# Reworking an antibody Fv against sporulation protein YabP

Target, YabP from Clostridia: MEEKTQTVTIEQQKKITMTSVESVDSFSTQQITLTVEGGRAVITGDALKIVNFSKTNGNFAAEGKISGLKYLGKRDKLAKRLFR

Starting Fv: VH: DVQLQESGPSLVKPSQTLSLTCSVTGDSITNDIWSWIRKFPGNRLEYMGYVDGSGNTEYNPSLKSRISITRDTSKNQYYLDLNSVTTEDTATYYCANSIFDYWGQGTLVTVSA VL: DIVLTQSPATLSVTPGNSVSLSCRASQSVLPVLHWYQQKSHESPRLLIKFAKDLESGIPSRFSGSGSGTDFTLSINSVETEDFGMYFCQQALDFPSTFGGGTKLEIK

Co-folded model of the target and the binder:
Amino acid sequence: MEEKTQTVTIEQQKKITMTSVESVDSFSTQQITLTVEGGRAVITGDALKIVNFSKTNGNFAAEGKISGLKYLGKRDKLAKRLFR
Amino acid sequence: DVQLQESGPSLVKPSQTLSLTCSVTGDSITNDIWSWIRKFPGNRLEYMGYVDGSGNTEYNPSLKSRISITRDTSKNQYYLDLNSVTTEDTATYYCANSIFDYWGQGTLVTVSA
Amino acid sequence: DIVLTQSPATLSVTPGNSVSLSCRASQSVLPVLHWYQQKSHESPRLLIKFAKDLESGIPSRFSGSGSGTDFTLSINSVETEDFGMYFCQQALDFPSTFGGGTKLEIK
């Protein structure tokens, strides 16, 4: 087992690039949610556009007004049970 | 397993408001971004808009100020209201999540007098 | 809005043969181009997301390729359950838009 290094670069609050992204789980012009090692990453902003993503190499990039990046744990399993 | 189900009237008179409900099971609606899409006779699909987990919305400009998408987190439902309908709004209406891997069955709404 | 033009409008094929369906965008939409299948009286079924990524549970005979404005859905060795409508969708620019569809029918 080898550790994977994730690199995140935010340029001029207008572009974000990330490595080791496993999937895109949801996105809109205001929010992008990604699966990453150990949980989720949530990008917030305005006029967001995904400009690069490939599941095979894990590279991700988005452009727009970047207002935030937050790392969260995996989804709450209790909430899924309550709505089943 | 996330499941979506549209409900509402199948017939609406011109100038009235078309109101639909999407009931979501298998996940909390606060965990995704939820869309309405419609399919016109002749197989043309139109993206209508979304509501996210925080209540933010964005609407297709083609619908101008006629559209409203709202939610009720306690019922795990989100809603479409389309005002001042005409026969051109006759379509099958779908709810779906933002990555479009979950769709409802669709509900046909006919606008006629 | 970004216009997606699908061709051909109808594609008749004998099961066992391979086909390619075209989606051309009025401006670059890479990578946010998705492909759907829709059979009569059913909701759309996601096949390919982000131009090339096969959705879980979709047979490997489906594949996607493309660059900037030109995208292709390929079906190797068409099976009888593959007949129906196919749509492309861009979700790069709001509002998201769909192509007019290609009907795949038995020859």

The site centres on two target strands, V24 to S28 and K49 to S54. Both antibody chains meet target F27, and the heavy chain also reaches the loop at T29 and Q30 and the more distant R75 and F83. Residues are numbered sequentially along each chain, not by an antibody scheme. All structures and binding changes here are a model's predictions, not observations.

## Across the site

Round 1 combines heavy-chain D27N and I99N with light-chain P31A. In comparison to the starting Fv, our first working design, this binder shows a predicted loss of affinity. It cannot be placed reliably on the target, so only the old contacts offer clues. Heavy-chain D27 pairs with target R75, heavy-chain I99 rests on target D25 and F27, and light-chain P31 lies against target I50 to N52. Losing a charge and two nonpolar surfaces could each cost something.

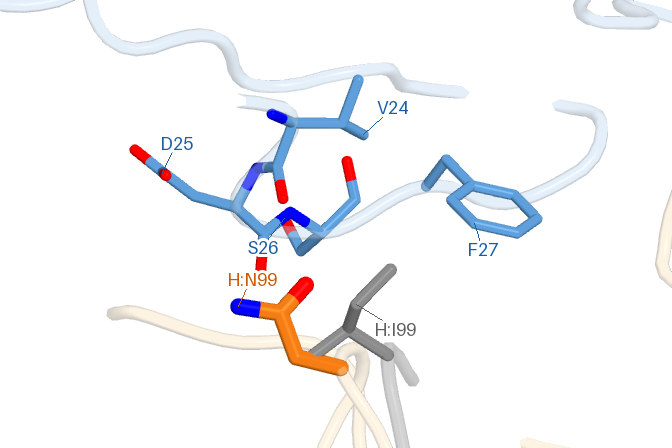
Heavy-chain I99N, overlaid on the earlier pose near target V24 to F27, with the old side chain gray, the new one orange and target residues blue. Only one of the repeated predictions is pictured each time, with dashes for its possible hydrogen bonds; the text counts only contacts that most of the models share.

Round 2 brings heavy-chain Y50W and light-chain V32L. As a result, predicted affinity decreases, and the pose is again uncertain. Tryptophan lacks the hydroxyl with which Y50 can hydrogen-bond to target T29 and Q30, while leucine may crowd the space V32 fills against target F27 and I50.

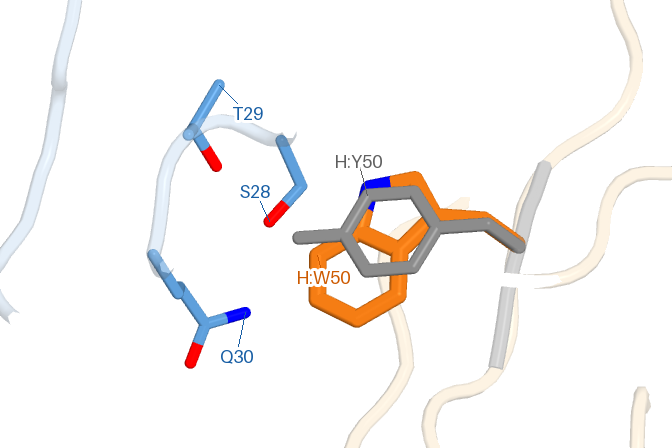
Heavy-chain Y50W, overlaid on the earlier pose near target S28, T29 and Q30.

In round 3, with heavy-chain N56R and S98G, predicted engagement with the target likely remains steady. Arginine lies along target Q30, which asparagine only grazes, and hydrogen-bonds to Q31. Glycine gives up serine's bond to the target F27 backbone, and heavy-chain N76 leaves target F83. Gain and loss may cancel, and the starting Fv remains the working design.

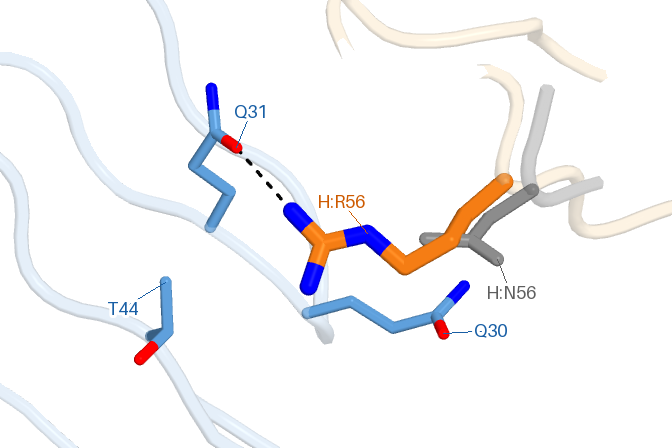
Heavy-chain N56R beside target Q30, Q31 and T44.

## Around target F27 and the CDR-H1 edge

Round 4 pairs heavy-chain G26D with light-chain H34W, and the changes seem to help predicted binding. D26 loses glycine's backbone bond to target F83 and finds no lasting replacement. W34, however, sits against target F27, which histidine hardly reaches. Light-chain D53 also meets target K55, while light-chain P31 leaves target I50. A broader aromatic surface beside F27 is a plausible reason for the gain, though neither change is tested alone. Both enter the working design.

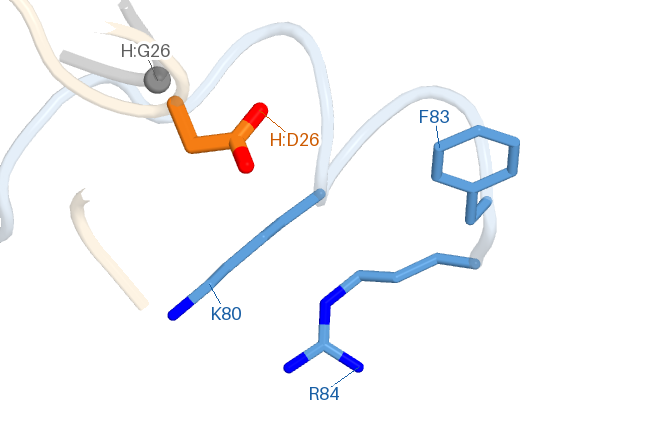
Heavy-chain G26D near target K80, F83 and R84.

Round 5 tries heavy-chain I33T, G53N and I99M. Judged against the working design, the predicted hold is neither firmer nor looser. T33 trades packing along target S26 to S28 for a bond to the F27 backbone. N53 bonds to target S26 and touches Q31, where glycine has no stable contact. M99 keeps target V24 and F27 but drops D25 and S26. Heavy-chain Y50 and D52 gain hydrogen bonds, while heavy-chain N31 loses one to target R75. Extra polar contacts may merely offset lost packing, and nothing is kept.

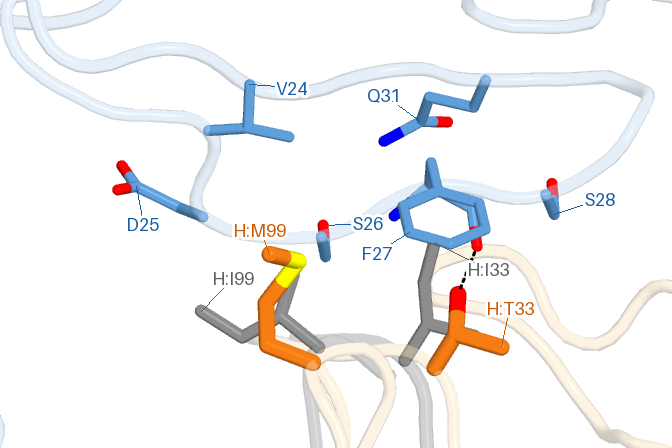
Heavy-chain I99M and I33T along target V24 to S28 and Q31.

In round 6, the binder carrying heavy-chain I33E and light-chain W34L shows a large predicted loss of affinity against the working design. No dependable pose emerges. Both original residues touch target F27, so the variant may be burying a charge beside that ring while removing an aromatic neighbour.

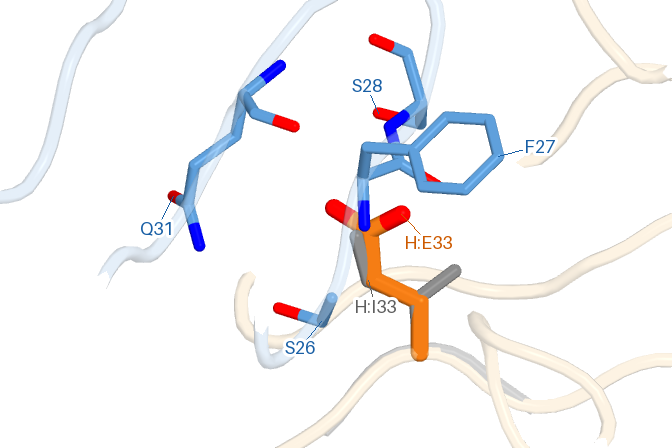
Heavy-chain I33E, overlaid on the earlier pose near target S26, F27, S28 and Q31.

Round 7 introduces heavy-chain S98W and light-chain F94L. As a result, predicted affinity falls sharply, and the binder's placement is unclear. F94 only brushes target T29, whereas S98 bonds to the target F27 backbone. Forcing a large ring into serine's small space looks the likelier problem.

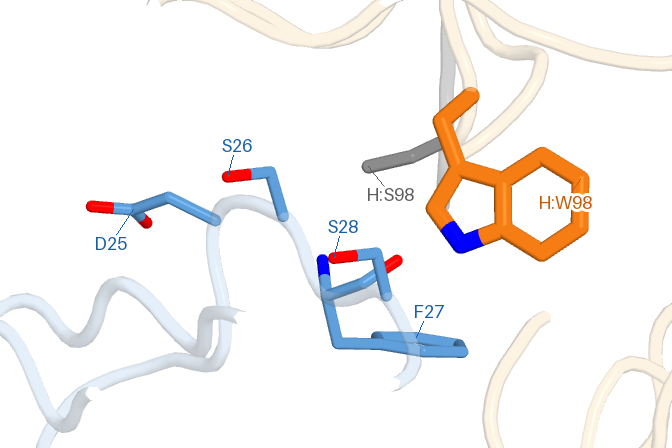
Heavy-chain S98W near target D25 to S28.

With heavy-chain D27Q and light-chain F94T in round 8, predicted engagement likely fades. Neutral glutamine cannot keep the salt bridge to target R75 and scarcely reaches it. Threonine, like phenylalanine, just skims target T29. Together with round 1, this suggests that the negative charge is useful, although neither round isolates it.

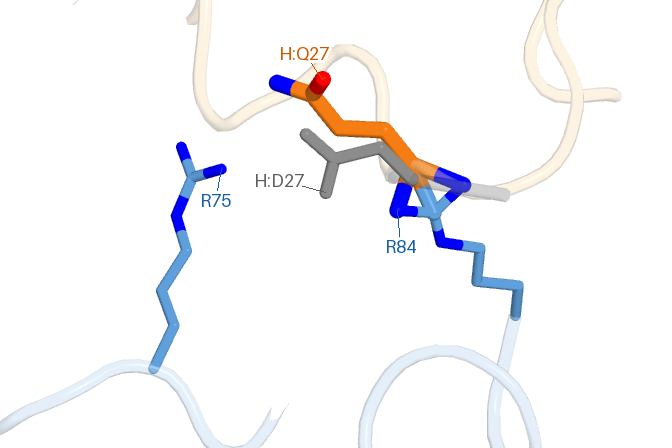
Heavy-chain D27Q near target R75 and R84.

Round 9 combines heavy-chain D32G with light-chain A91L and F94D, and the changes seem to hurt predicted binding badly. The complex is too uncertain to read. D32 only grazes target D25 and S26, and F94 target T29, but A91 sits directly against target F27, where leucine may not fit. Glycine could also loosen CDR-H1. The working design is still that of round 4.

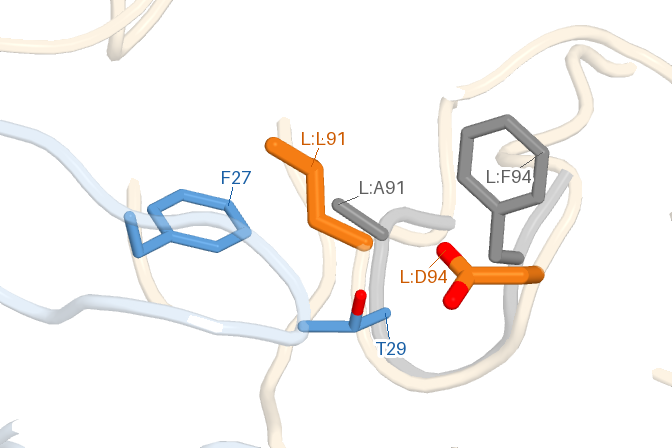
Light-chain F94D and A91L, overlaid on the earlier pose near target F27 and T29.

## The target's S28 to Q30 turn

Round 10 makes heavy-chain Y50I and N56Y with light-chain F94Q. Judged against the working design, the predicted hold is firmer. I50 gives up tyrosine's bond to target T29 and most of its contact with S28. Y56 now bonds to T29 and lies against Q30, and heavy-chain E58 gains contact with target S28 and a bond to the T29 backbone. Q94 stays marginal, while light-chain V32 and W34 ease off target I50 and F27, respectively. Moving the tyrosine appears to give a better grip on this polar turn. All three changes carry forward.

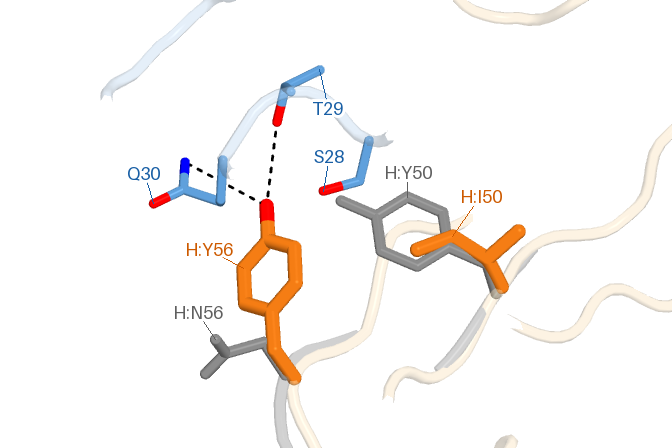
Heavy-chain Y50I and N56Y beside target S28, T29 and Q30.

In round 11, the binder carrying heavy-chain D26G and Y56S with light-chain D93I shows a predicted loss of affinity relative to the working design. G26 only brushes target K77. Serine loses tyrosine's bond to target T29 and hardly reaches Q30, and isoleucine forfeits the salt bridge to target K49. Light-chain V32 and W34 regain their packing, but that apparently cannot make up for these and other lost contacts.

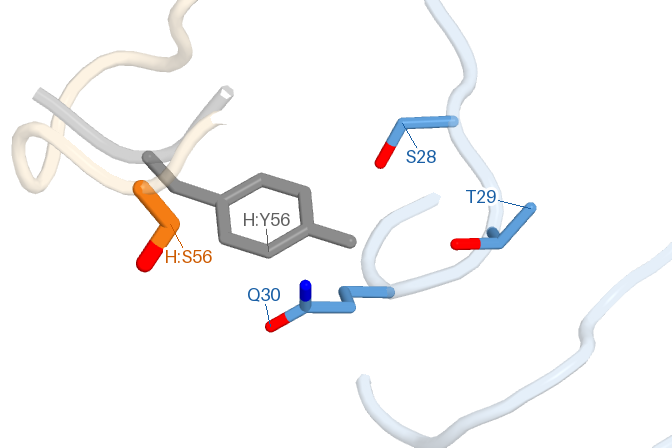
Heavy-chain Y56S beside target S28, T29 and Q30.

Round 12 restores two starting residues with heavy-chain I50Y and light-chain W34H. As a result, predicted affinity decreases steeply. Y50 recovers its contacts with target S28 and T29, but the pose shifts: heavy-chain Y56 loses its bond to T29, and heavy-chain E58 loses its round 10 gains. H34 has no stable target contact. The two tyrosines may compete for one turn. W34 may also matter more than its now faint contact with target F27 suggests.

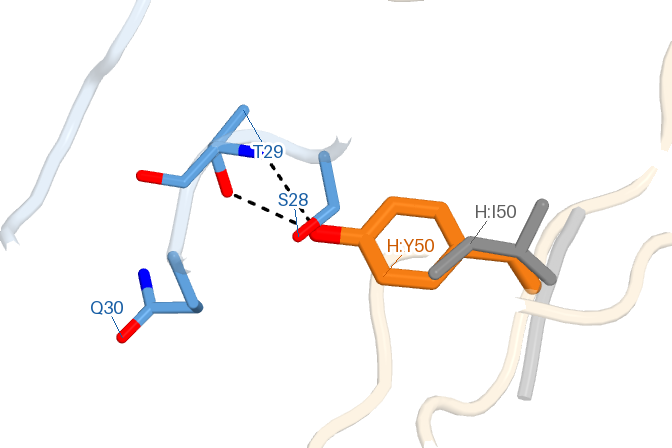
Heavy-chain I50Y beside target S28, T29 and Q30.

With heavy-chain D32S, E58G and S98G in round 13, predicted engagement likely fades a great deal, and no trustworthy pose remains. D32 has little target contact, and S98G is tolerated in round 3, though in different company. Suspicion therefore falls on removing E58, which lies against target S28 and T29 and bonds to both the side chain and backbone of T29. The round 10 design stays.

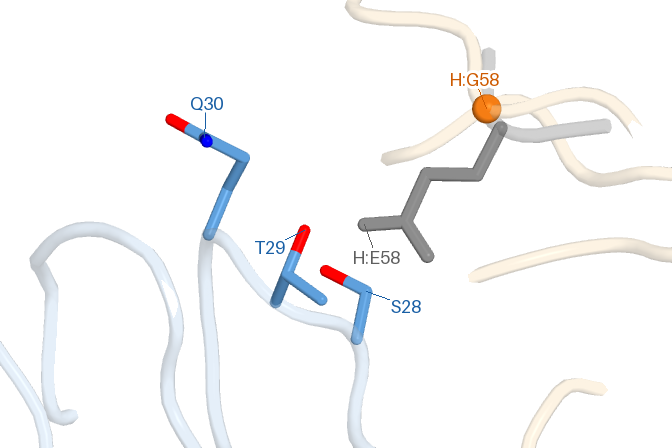
Heavy-chain E58G near target S28, T29 and Q30.

## The strands at target N52 and V24

Round 14 applies light-chain P31N and L92Y, and the changes seem to help predicted binding. Proline only rests against target N52, whereas asparagine hydrogen-bonds to N52 and to the F53 backbone. An amide suits a strand with exposed polar groups, since it can both donate and accept bonds. Y92 keeps leucine's contact with target K49 but, in this pose, not V51. The new bonds are the more visible explanation, and both changes join the working design.

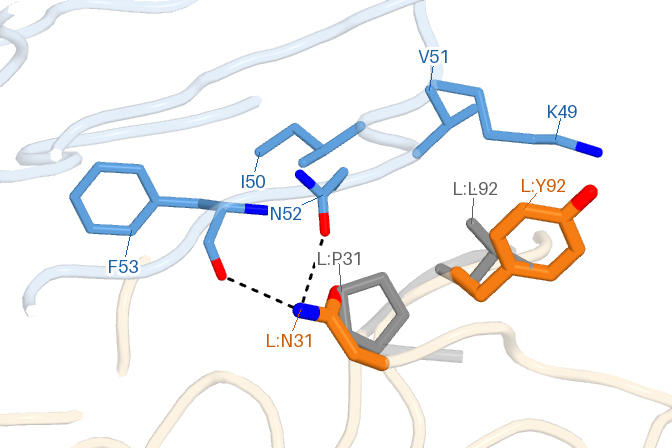
Light-chain P31N and L92Y along target K49 to F53.

Round 15 revisits heavy-chain G53N and I99M. Judged against the working design, the predicted hold is about the same. N53 just reaches target Q31. M99 spreads over target V24, D25 and S26, where isoleucine now meets only V24, and heavy-chain I33 gains target S28. More contact does not guarantee a predicted gain, and neither change is kept.

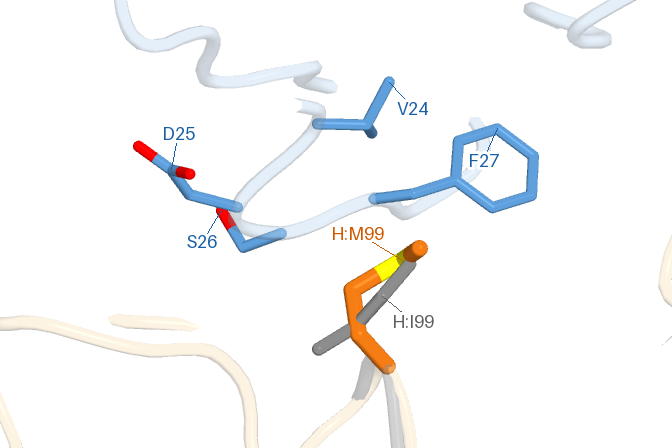
Heavy-chain I99M along target V24 to F27.

In round 16, the binder carrying heavy-chain I99M with light-chain L30Y and Q94L shows a predicted gain in affinity over the working design. Flexible methionine now covers target V24 through F27. Y30 rests on target V51 as leucine does, L94 gives up a faint contact with target T29, and light-chain V32 regains target I50. Broader nonpolar packing may explain the gain, but I99M also appears in two neutral rounds and cannot take sole credit. All three changes are kept.

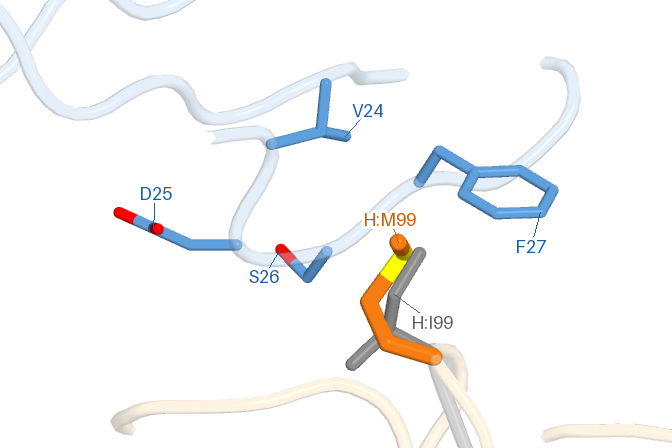
Heavy-chain I99M against target V24, D25, S26 and F27.

## What the target wants

The round 16 design is the best overall, with a confidently modelled interface and far stronger predicted binding than the start. It carries heavy-chain G26D, Y50I, N56Y and I99M, and light-chain L30Y, P31N, H34W, L92Y and F94L.

Final Fv: VH: DVQLQESGPSLVKPSQTLSLTCSVTDDSITNDIWSWIRKFPGNRLEYMGIVDGSGYTEYNPSLKSRISITRDTSKNQYYLDLNSVTTEDTATYYCANSMFDYWGQGTLVTVSA VL: DIVLTQSPATLSVTPGNSVSLSCRASQSVYNVLWWYQQKSHESPRLLIKFAKDLESGIPSRFSGSGSGTDFTLSINSVETEDFGMYFCQQAYDLPSTFGGGTKLEIK

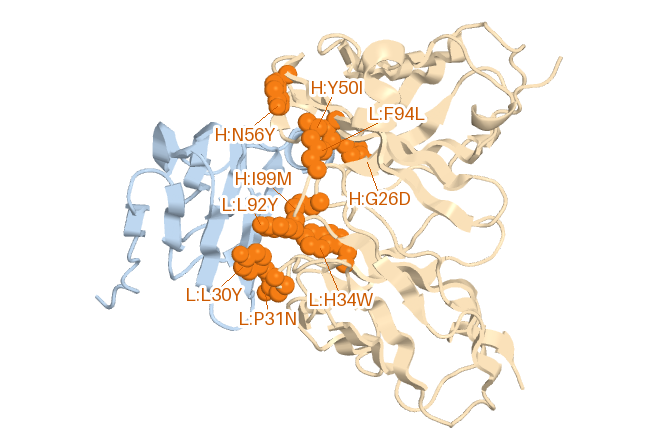
The final complex, with the target pale blue, the binder pale orange and side chains that differ from the start as orange spheres.

Because changes come in groups, each preference is an inference. Around target F27, the predictions favor snug nonpolar packing from heavy-chain I33 and M99 and light-chain A91, with light-chain W34 nearby and a small heavy-chain S98 bonding to the backbone. At the target's S28 to Q30 turn, they favor hydrogen bonds from heavy-chain Y56 and E58, with isoleucine at heavy-chain 50 leaving room.

Along target K49 to F53, they favor an amide at light-chain 31, an acid at light-chain 93 facing K49, and hydrophobic or aromatic side chains at light-chain 30, 32, 50 and 92. At the edges, heavy-chain N31 meets target R75 and light-chain D53 meets target K55. Heavy-chain D27 seems worth keeping, although its salt bridge is not among the final contacts.

The predictions disfavor charge at heavy-chain 33, extra bulk at heavy-chain 98 or light-chain 32 and 91, tyrosines at both heavy-chain 50 and 56, and stripping away the side chains that hold target T29 and K49.